A phenylalanine sits on a helix near the start of the target, an IrrE N-terminal-like domain-containing protein from Eubacteriales, its oily ring flanked by lysines and an arginine. The design run described here began with a 119-residue nanobody lying against that helix.

Target sequence: MIPTDKLEFICRKCHIIKEFAPLPESILGYYYCDGNYYVILINESIRDDEKLYRCVLAEEIGHYRTTIGDITPRKYMCYRDRLTVDKKEHLALRWATDFMVPTGMLIDTLREWLQPTLDGLVEYFQVTKEFMLHKLRFMSKQNCLWDIDGKRSLYLANFPSVHIYERI

Starting nanobody: QVQLQESGGGLVQAGGSLRLSCAASGSISSIDRMGWYRQAPGKLRELVAAIDNDGVLLYADSVKGRFTISRDNAKNTVYLQMNSLKAEDTAVYYCNAFRLRGSGADDYWGQGTQVTVSS

Predicted structure:
Amino acid sequence: MIPTDKLEFICRKCHIIKEFAPLPESILGYYYCDGNYYVILINESIRDDEKLYRCVLAEEIGHYRTTIGDITPRKYMCYRDRLTVDKKEHLALRWATDFMVPTGMLIDTLREWLQPTLDGLVEYFQVTKEFMLHKLRFMSKQNCLWDIDGKRSLYLANFPSVHIYERI
Amino acid sequence: QVQLQESGGGLVQAGGSLRLSCAASGSISSIDRMGWYRQAPGKLRELVAAIDNDGVLLYADSVKGRFTISRDNAKNTVYLQMNSLKAEDTAVYYCNAFRLRGSGADDYWGQGTQVTVSS
């Protein structure tokens, strides 16, 4: 489990202003740069939902990390530039899921458990179920089979179906 | 790669003191923060204290005024002075070193040292 203070330290280290704000109900977090300042807004409605707060903050930091050095004003974006932004949004979520659920730690956890479950992973990593499924989906696109301990493997070829197969 | 070696844990009576040490070695020149975390049985690992490379200190509310984090840069060692120990301070204490990279982060942990506070 990655402690929440590390996300908050990244904000301080990178000079990102993080604030809770009254955002529209459909928006849990928002990242922007206004020229000289990097800002993350977190919907105040999730302040006390620690698992959700962690996932939302990690994703907004992911946006910062995938857009640093991008000086393109959004008002000049065309269809091609929108595809580039959509790729960066995908990369931001990939960054967040890799940071909060490191693949090595996930495999180590599976190695230690006799009967691993999705709920068990959610509890161990202190993320939302949806966030964990995003992590597993990214892993499935990288590789359909992940070695656990030489005897067992995590099989992801039929994601969202997730299976552990034992060889021998 | 960064290696962390913890020492100073043990058994102590309530009201007593312990000093934890964490010596760092390897590729340590770019570490952004070092600190101490603890985990009691059945509980989540929680921050105790941290010190960053700018000297900024962070303490958990439960230890403010009782614990002091410090760093000896010449020895690449971080200390946790724990005073006025309470039963609820009983936990495994882990040293942590954190490095933020351009597109990723490095997170290093010690093996942990047991602190047990008897009442």

Every structure and every effect on binding below is a computer's prediction, and none was measured. Numbering runs sequentially along each chain, without any antibody scheme.

The phenylalanine is the target's Phe9, which shares the mostly helical site with Asp5, Lys6, Arg12, Lys13, Arg65 and Phe99. At each step, a script mutated the best nanobody so far, called the parent. Mutations always refer to the binder.

## Step 1: F98Y

The binder's Phe98, in CDR3, nestled against the target's Lys6, Phe9, Ile10 and Phe99. The predicted verdict on F98Y was reduced binding.

Tyrosine kept Lys6 and Phe9 but lost Ile10 and Phe99, and the binder's Asp32 gave up its salt bridge to Lys13. The added hydroxyl probably suited this greasy patch poorly.

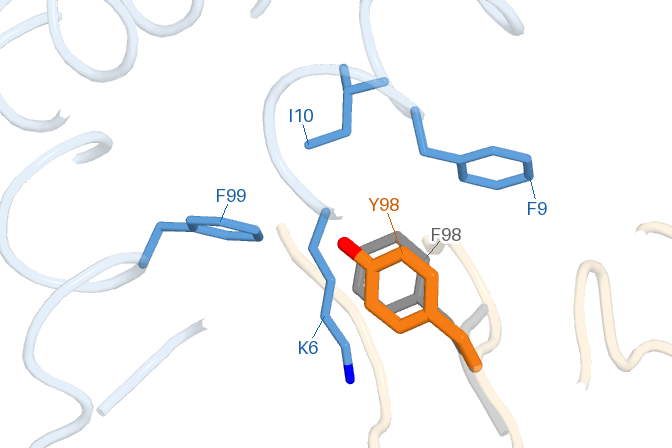
F98Y with the target's Lys6, Phe9, Ile10 and Phe99, showing the old side chain in gray, the new one in orange and target residues in blue. Dashes in these pictures mark polar contacts in a single prediction; the discussion ignores those that don't recur across predictions.

## Step 2: R33L and N53S

In CDR1, Arg33 formed a salt bridge with the target's Asp5 and leaned on Phe9, while Asn53 in CDR2 grazed Lys13. With both changed, the binder's modelled hold on the target was looser.

Leucine still met Phe9, and serine still grazed Lys13. The salt bridge disappeared, however, and the binder's Tyr37 also let go of Asp5. Losing that anchor may have mattered in this pose, though neither mutation was tried alone.

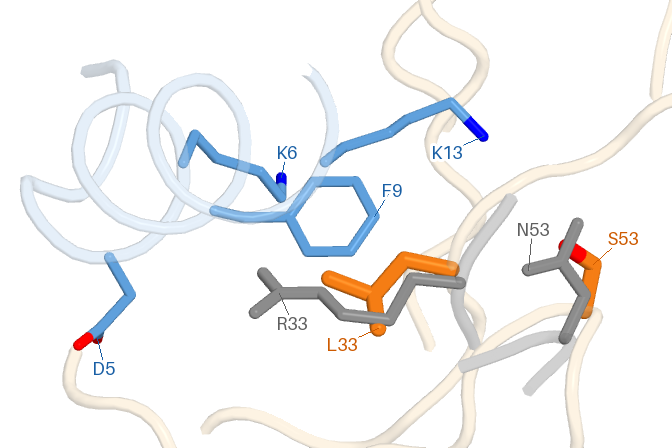
R33L and N53S near the target's Asp5, Lys6, Phe9 and Lys13.

## Step 3: D32E

Asp32 in CDR1 rested on the target's Phe9 and paired with Lys13. As far as predicted binding went, D32E was about neutral.

The longer acid only brushed those residues. Since the salt bridge vanished at little cost, it was probably not a major support.

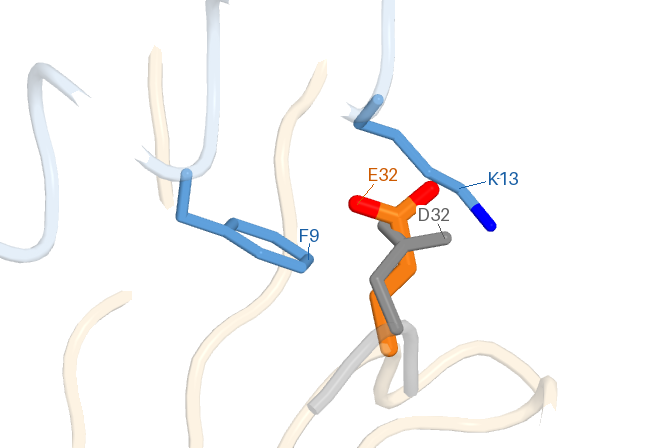
D32E beside the target's Phe9 and Lys13.

## Step 4: G102F and A105G

Within CDR3, the backbone of Gly102 hydrogen-bonded to the target's Arg65, and Ala105 touched Phe99. Benchmarked against the parent, the double mutant ranked far lower for predicted binding.

The model could not place it reliably, leaving no contacts to interpret. Removing the alanine's methyl group or moving a flexible glycine may have unsettled the loop.

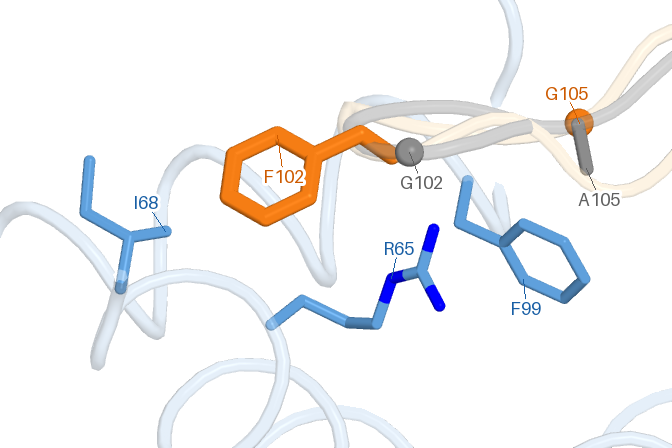
G102F and A105G with the target's Arg65, Ile68 and Phe99.

## Step 5: D32G and R101K

Asp32 contacted the target's Phe9 and Lys13, and Arg101 in CDR3 bonded to Arg65 through its backbone. For this pair, the model expected binding to fall sharply.

No trustworthy arrangement emerged. Lysine preserves arginine's charge, so extra flexibility from glycine in CDR1 is a plausible cause, but the two effects could not be separated.

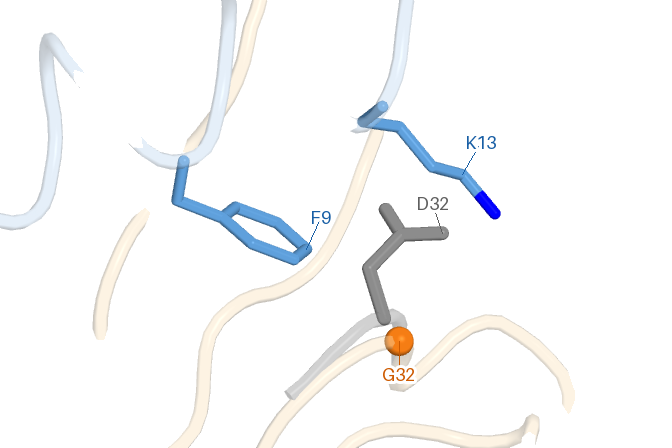
D32G laid onto the parent's pose, near the target's Phe9 and Lys13.

## Step 6: F98Y, L100K and G104S

Phe98 covered the target's patch around Phe9 and Phe99, Leu100 lay against Ile10 and Arg65, and the backbone of Gly104 bonded to Arg65. The computed verdict on the trio was greatly reduced binding.

The binder's position became uncertain. F98Y had already been unfavorable alone, and placing a lysine near the positive Arg65 may have added repulsion.

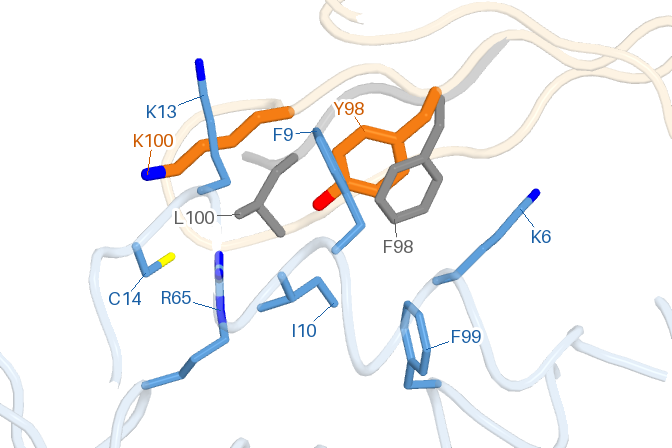
F98Y and L100K laid onto the parent's pose, with target residues including Phe9, Ile10, Arg65 and Phe99.

## Step 7: N96Y

Asn96, at the base of CDR3, made a hydrogen bond to the target's Lys6. Swapping it for tyrosine left the predicted hold far looser.

This single mutation was enough to deprive the model of a dependable pose. A large ring probably could not fit where the compact amide had met the lysine.

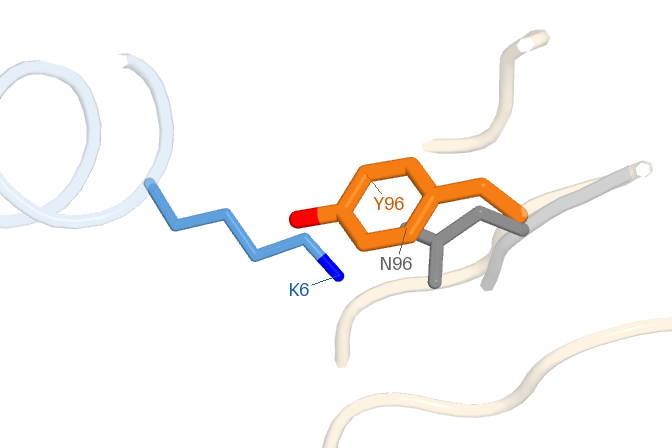
N96Y laid onto the parent's pose, beside the target's Lys6.

## Step 8: L58D and G102R

Leu58 in CDR2 had no lasting contact with the target, while Gly102 offered its backbone to Arg65. For predicted binding, the combination was beneficial.

Asp58 formed a new salt bridge with the target's Arg12. Arg102 kept the backbone bond, showing that this position could accommodate a large side chain, although the binder's Ser103 lost its bond to Trp95. The new charge pair is the likeliest explanation, but it was not isolated. Both mutations passed into the new parent.

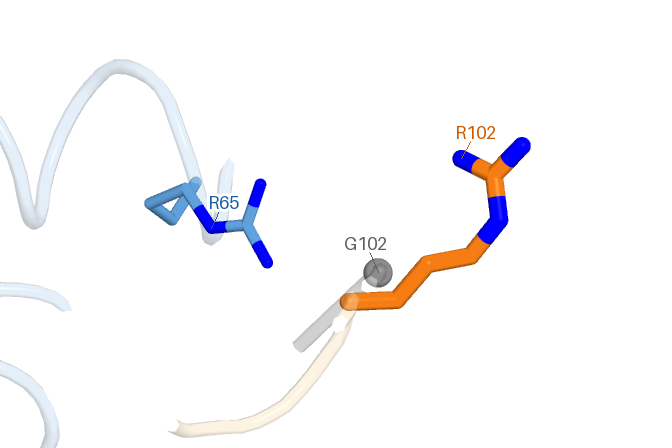
G102R next to the target's Arg65.

## Step 9: L100E and D107N

Leu100 touched the target's Ile10 and Arg65, and Asp107 in CDR3 formed a salt bridge with Lys6. Set against the parent, this variant ranked far lower in modelled binding.

The model found no convincing placement. In this parent, a charge at position 100 may have been hard to accommodate beside the hydrophobic Ile10, though both mutations remained suspects.

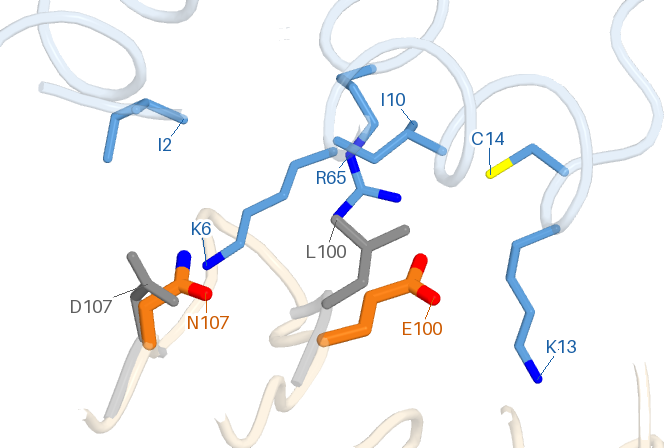
L100E and D107N laid onto the parent's pose, with target residues including Lys6, Ile10 and Arg65.

## Step 10: D107N

This time only Asp107, the partner of the target's Lys6, changed. The model expected binding to hold roughly steady, and the parent stayed in place.

Asparagine still touched Lys6 without the salt bridge, while the binder's Leu44 and Phe98 slipped off Met1 and Ile10, respectively. The charge seemed dispensable, which pointed to L100E, alone or in combination, as the trouble in step 9.

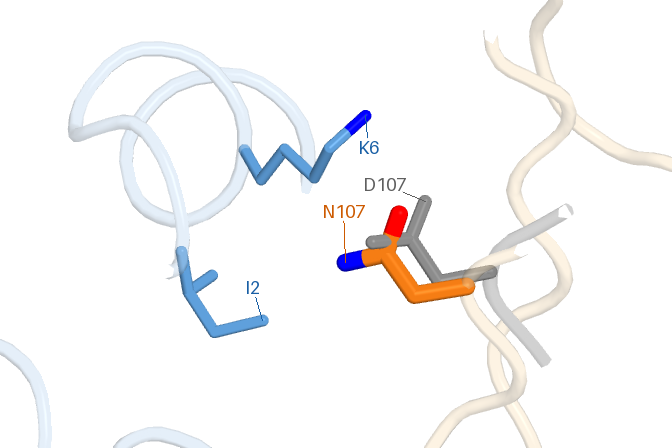
D107N near the target's Ile2 and Lys6.

## Step 11: R101Y and D107S

Arg101 reached the target's Arg65 through its backbone, and Asp107 paired with Lys6. The predicted verdict was essentially unchanged binding, so neither mutation was kept.

Tyr101 preserved the backbone bond, which needs no particular side chain. Ser107 scarcely reached Lys6, but the binder's Tyr37 gained a hydrogen bond to that lysine, perhaps compensating.

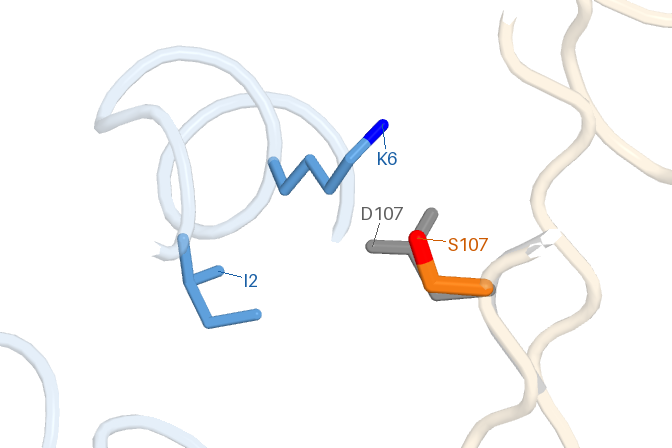
D107S near the target's Ile2 and Lys6.

## Step 12: R33L, L57I and L100E

Arg33 paired with the target's Asp5 and touched Phe9, but also sat close to the like-charged Arg12. Leu57 in CDR2 made no consistent contact, and Leu100 lay against Ile10 and Arg65. With all three changed, the computed hold was tighter, and this became the parent.

The pose shifted. Leu33 settled against Lys6 and Phe9, Glu100 formed a salt bridge with Arg65 and touched Phe99, and Ile57 stayed clear of the target. Elsewhere on the binder, Tyr37 bonded to Lys6, Ser103 bonded to Asp98, and Asp54 paired with Lys13 as Asp32 released it. Leu44 lost Met1 and Gln126.

R33L and L100E had each appeared in a losing variant, so context evidently mattered. Perhaps removing Arg33 relieved repulsion and allowed a pose in which the glutamate could reach Arg65.

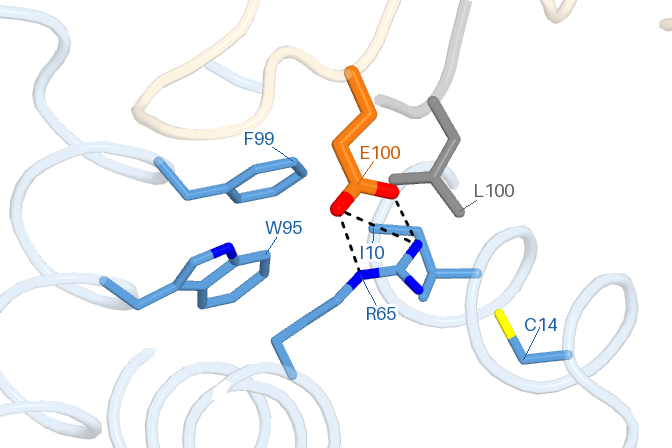
L100E among the target's Ile10, Cys14, Arg65, Trp95 and Phe99.

## Step 13: D54A and D107E

Asp54 in CDR2 now had a salt bridge to the target's Lys13, and Asp107 rested against Ile2. As far as modelled binding went, mutating both was detrimental.

Alanine lost touch with the target, while Glu107 contacted Ile2 and Pro3. The missing salt bridge offers a natural explanation, though the glutamate may have contributed.

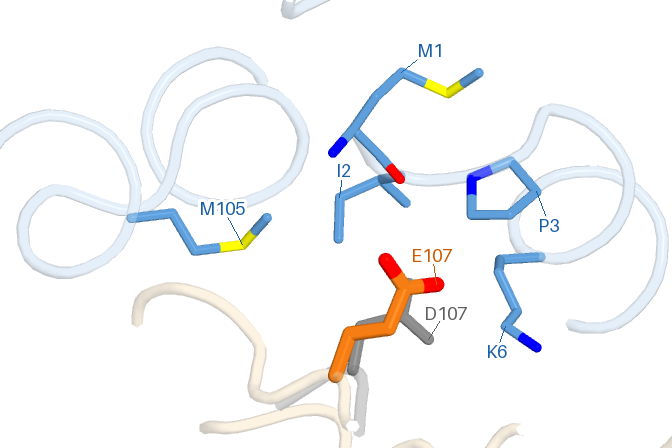
D107E with target residues including Met1, Ile2, Pro3 and Lys6.

## Step 14: N53R and S103G

Asn53 hydrogen-bonded to the target's Lys13, and Ser103 in CDR3 did likewise with Asp98. Compared with the parent, the variant ranked far lower for predicted binding.

Arg53 found no steady partner, and Gly103 only skimmed Asp98. Beyond the lost bonds, bringing a positive charge toward Lys13 and loosening CDR3 could both have hurt.

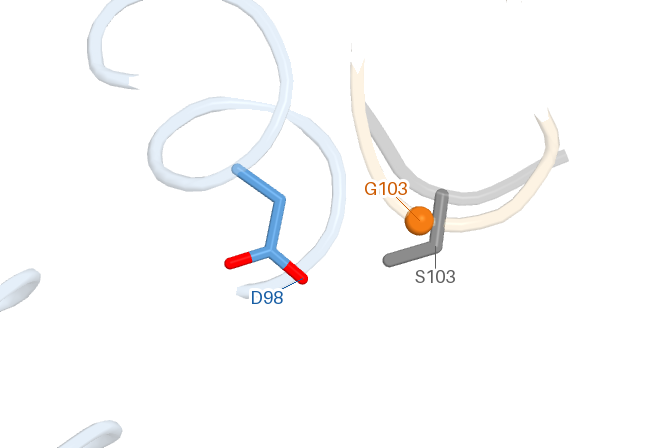
S103G beside the target's Asp98.

## Step 15: D52P, D54R and D107E

Asp52 in CDR2 touched the target's Phe9 and, like Asp54, paired with Lys13, while Asp107 lay on Ile2. For these mutations, the model expected binding to fall.

Pro52 retained only Phe9, Arg54 made no stable contact, and Glu107 again reached Ile2 and Pro3. Stripping Lys13 of its acidic partners probably cost binding in the model, although D107E was again a possible contributor.

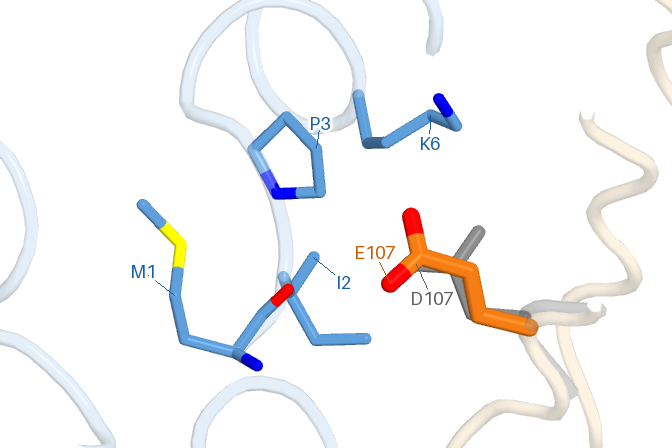
D107E near the target's Met1, Ile2, Pro3 and Lys6.

## Step 16: D32Y, N96T and F98P

Asp32 touched the target's Phe9, Asn96 bonded to Lys6, and Phe98 pressed against Lys6 and Phe99. The predicted verdict was much weaker binding.

The model could not settle on a complex. Blame could not be assigned, but positions 96 and 98 had each been sensitive alone, and proline both removes the aromatic ring and constrains the backbone.

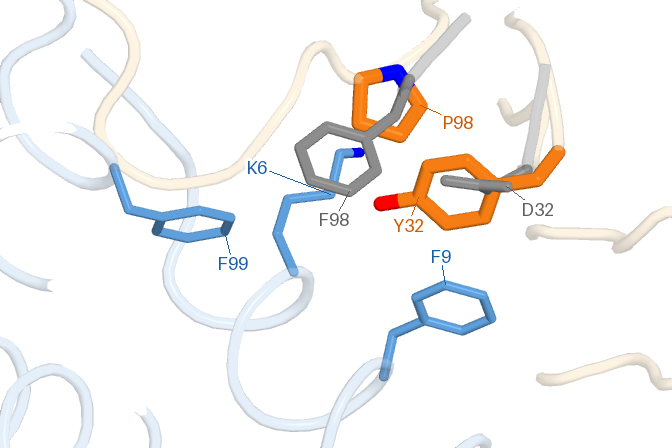
F98P and D32Y laid onto the parent's pose, with the target's Lys6, Phe9 and Phe99.

## Step 17: D107N

In this parent, Asp107 lay against the target's Ile2, with no salt bridge to Lys6. Changing it to asparagine made the predicted hold tighter, and the mutation was kept.

Asn107 touched the same isoleucine, so the contacts alone did not explain the gain. A neutral amide may be easier to place beside a hydrocarbon than an unpaired charge. That would fit step 10, where the same mutation sacrificed a salt bridge and brought no net benefit.

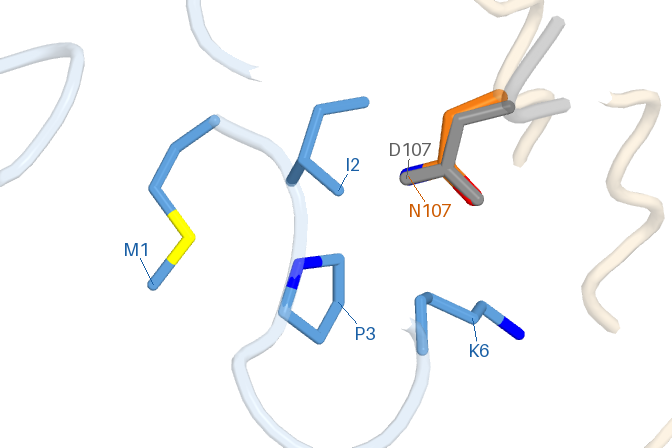
D107N with the target's Met1, Ile2, Pro3 and Lys6.

## What the target asks of a binder

The best design came from step 17 and carried R33L, L57I, L58D, L100E, G102R and D107N. Its interface was modelled with confidence, and its predicted binding was far better than the starting nanobody's.

Final nanobody: QVQLQESGGGLVQAGGSLRLSCAASGSISSIDLMGWYRQAPGKLRELVAAIDNDGVIDYADSVKGRFTISRDNAKNTVYLQMNSLKAEDTAVYYCNAFRERRSGADNYWGQGTQVTVSS

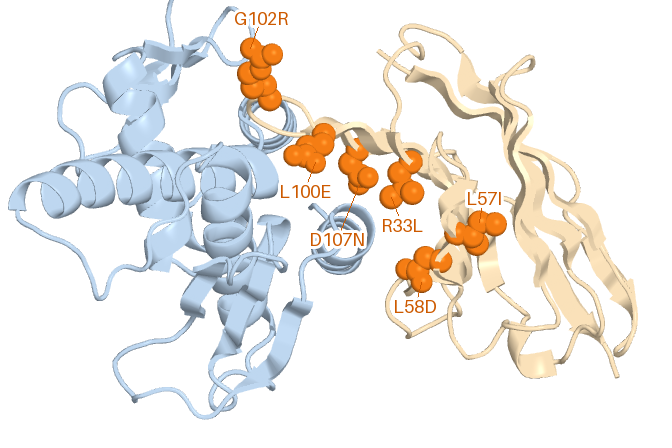
The whole final complex, with the target in pale blue, the binder in pale orange and side chains that differ from the start as orange spheres.

The predictions favored a hydrophobic center. The binder's Leu33 and Val56 covered the target's Phe9, while Phe98 and Ala105 met Phe99. Small polar groups sat alongside, with Asn96 bonding to the target's Lys6 and Ser103 to Asp98. From the framework, Tyr37 bonded to Asp5 and Lys6, and Trp109 rested on Pro3.

Around that center, the predictions favored acids facing the target's positive charges: Asp52 and Asp54 for Lys13, Asp58 for Arg12, and Glu100 for Arg65. Leu33 and Glu100 succeeded only together, in the shifted pose, where position 107 also did better with a neutral amide beside the target's Ile2.

By the same predictions, a designer should avoid a bulky ring at binder position 96 and an added hydroxyl at 98. On the less direct evidence of combined mutations, it also looks best to avoid removing the acids that face Lys13, or placing positive side chains at 53, 54 or 100.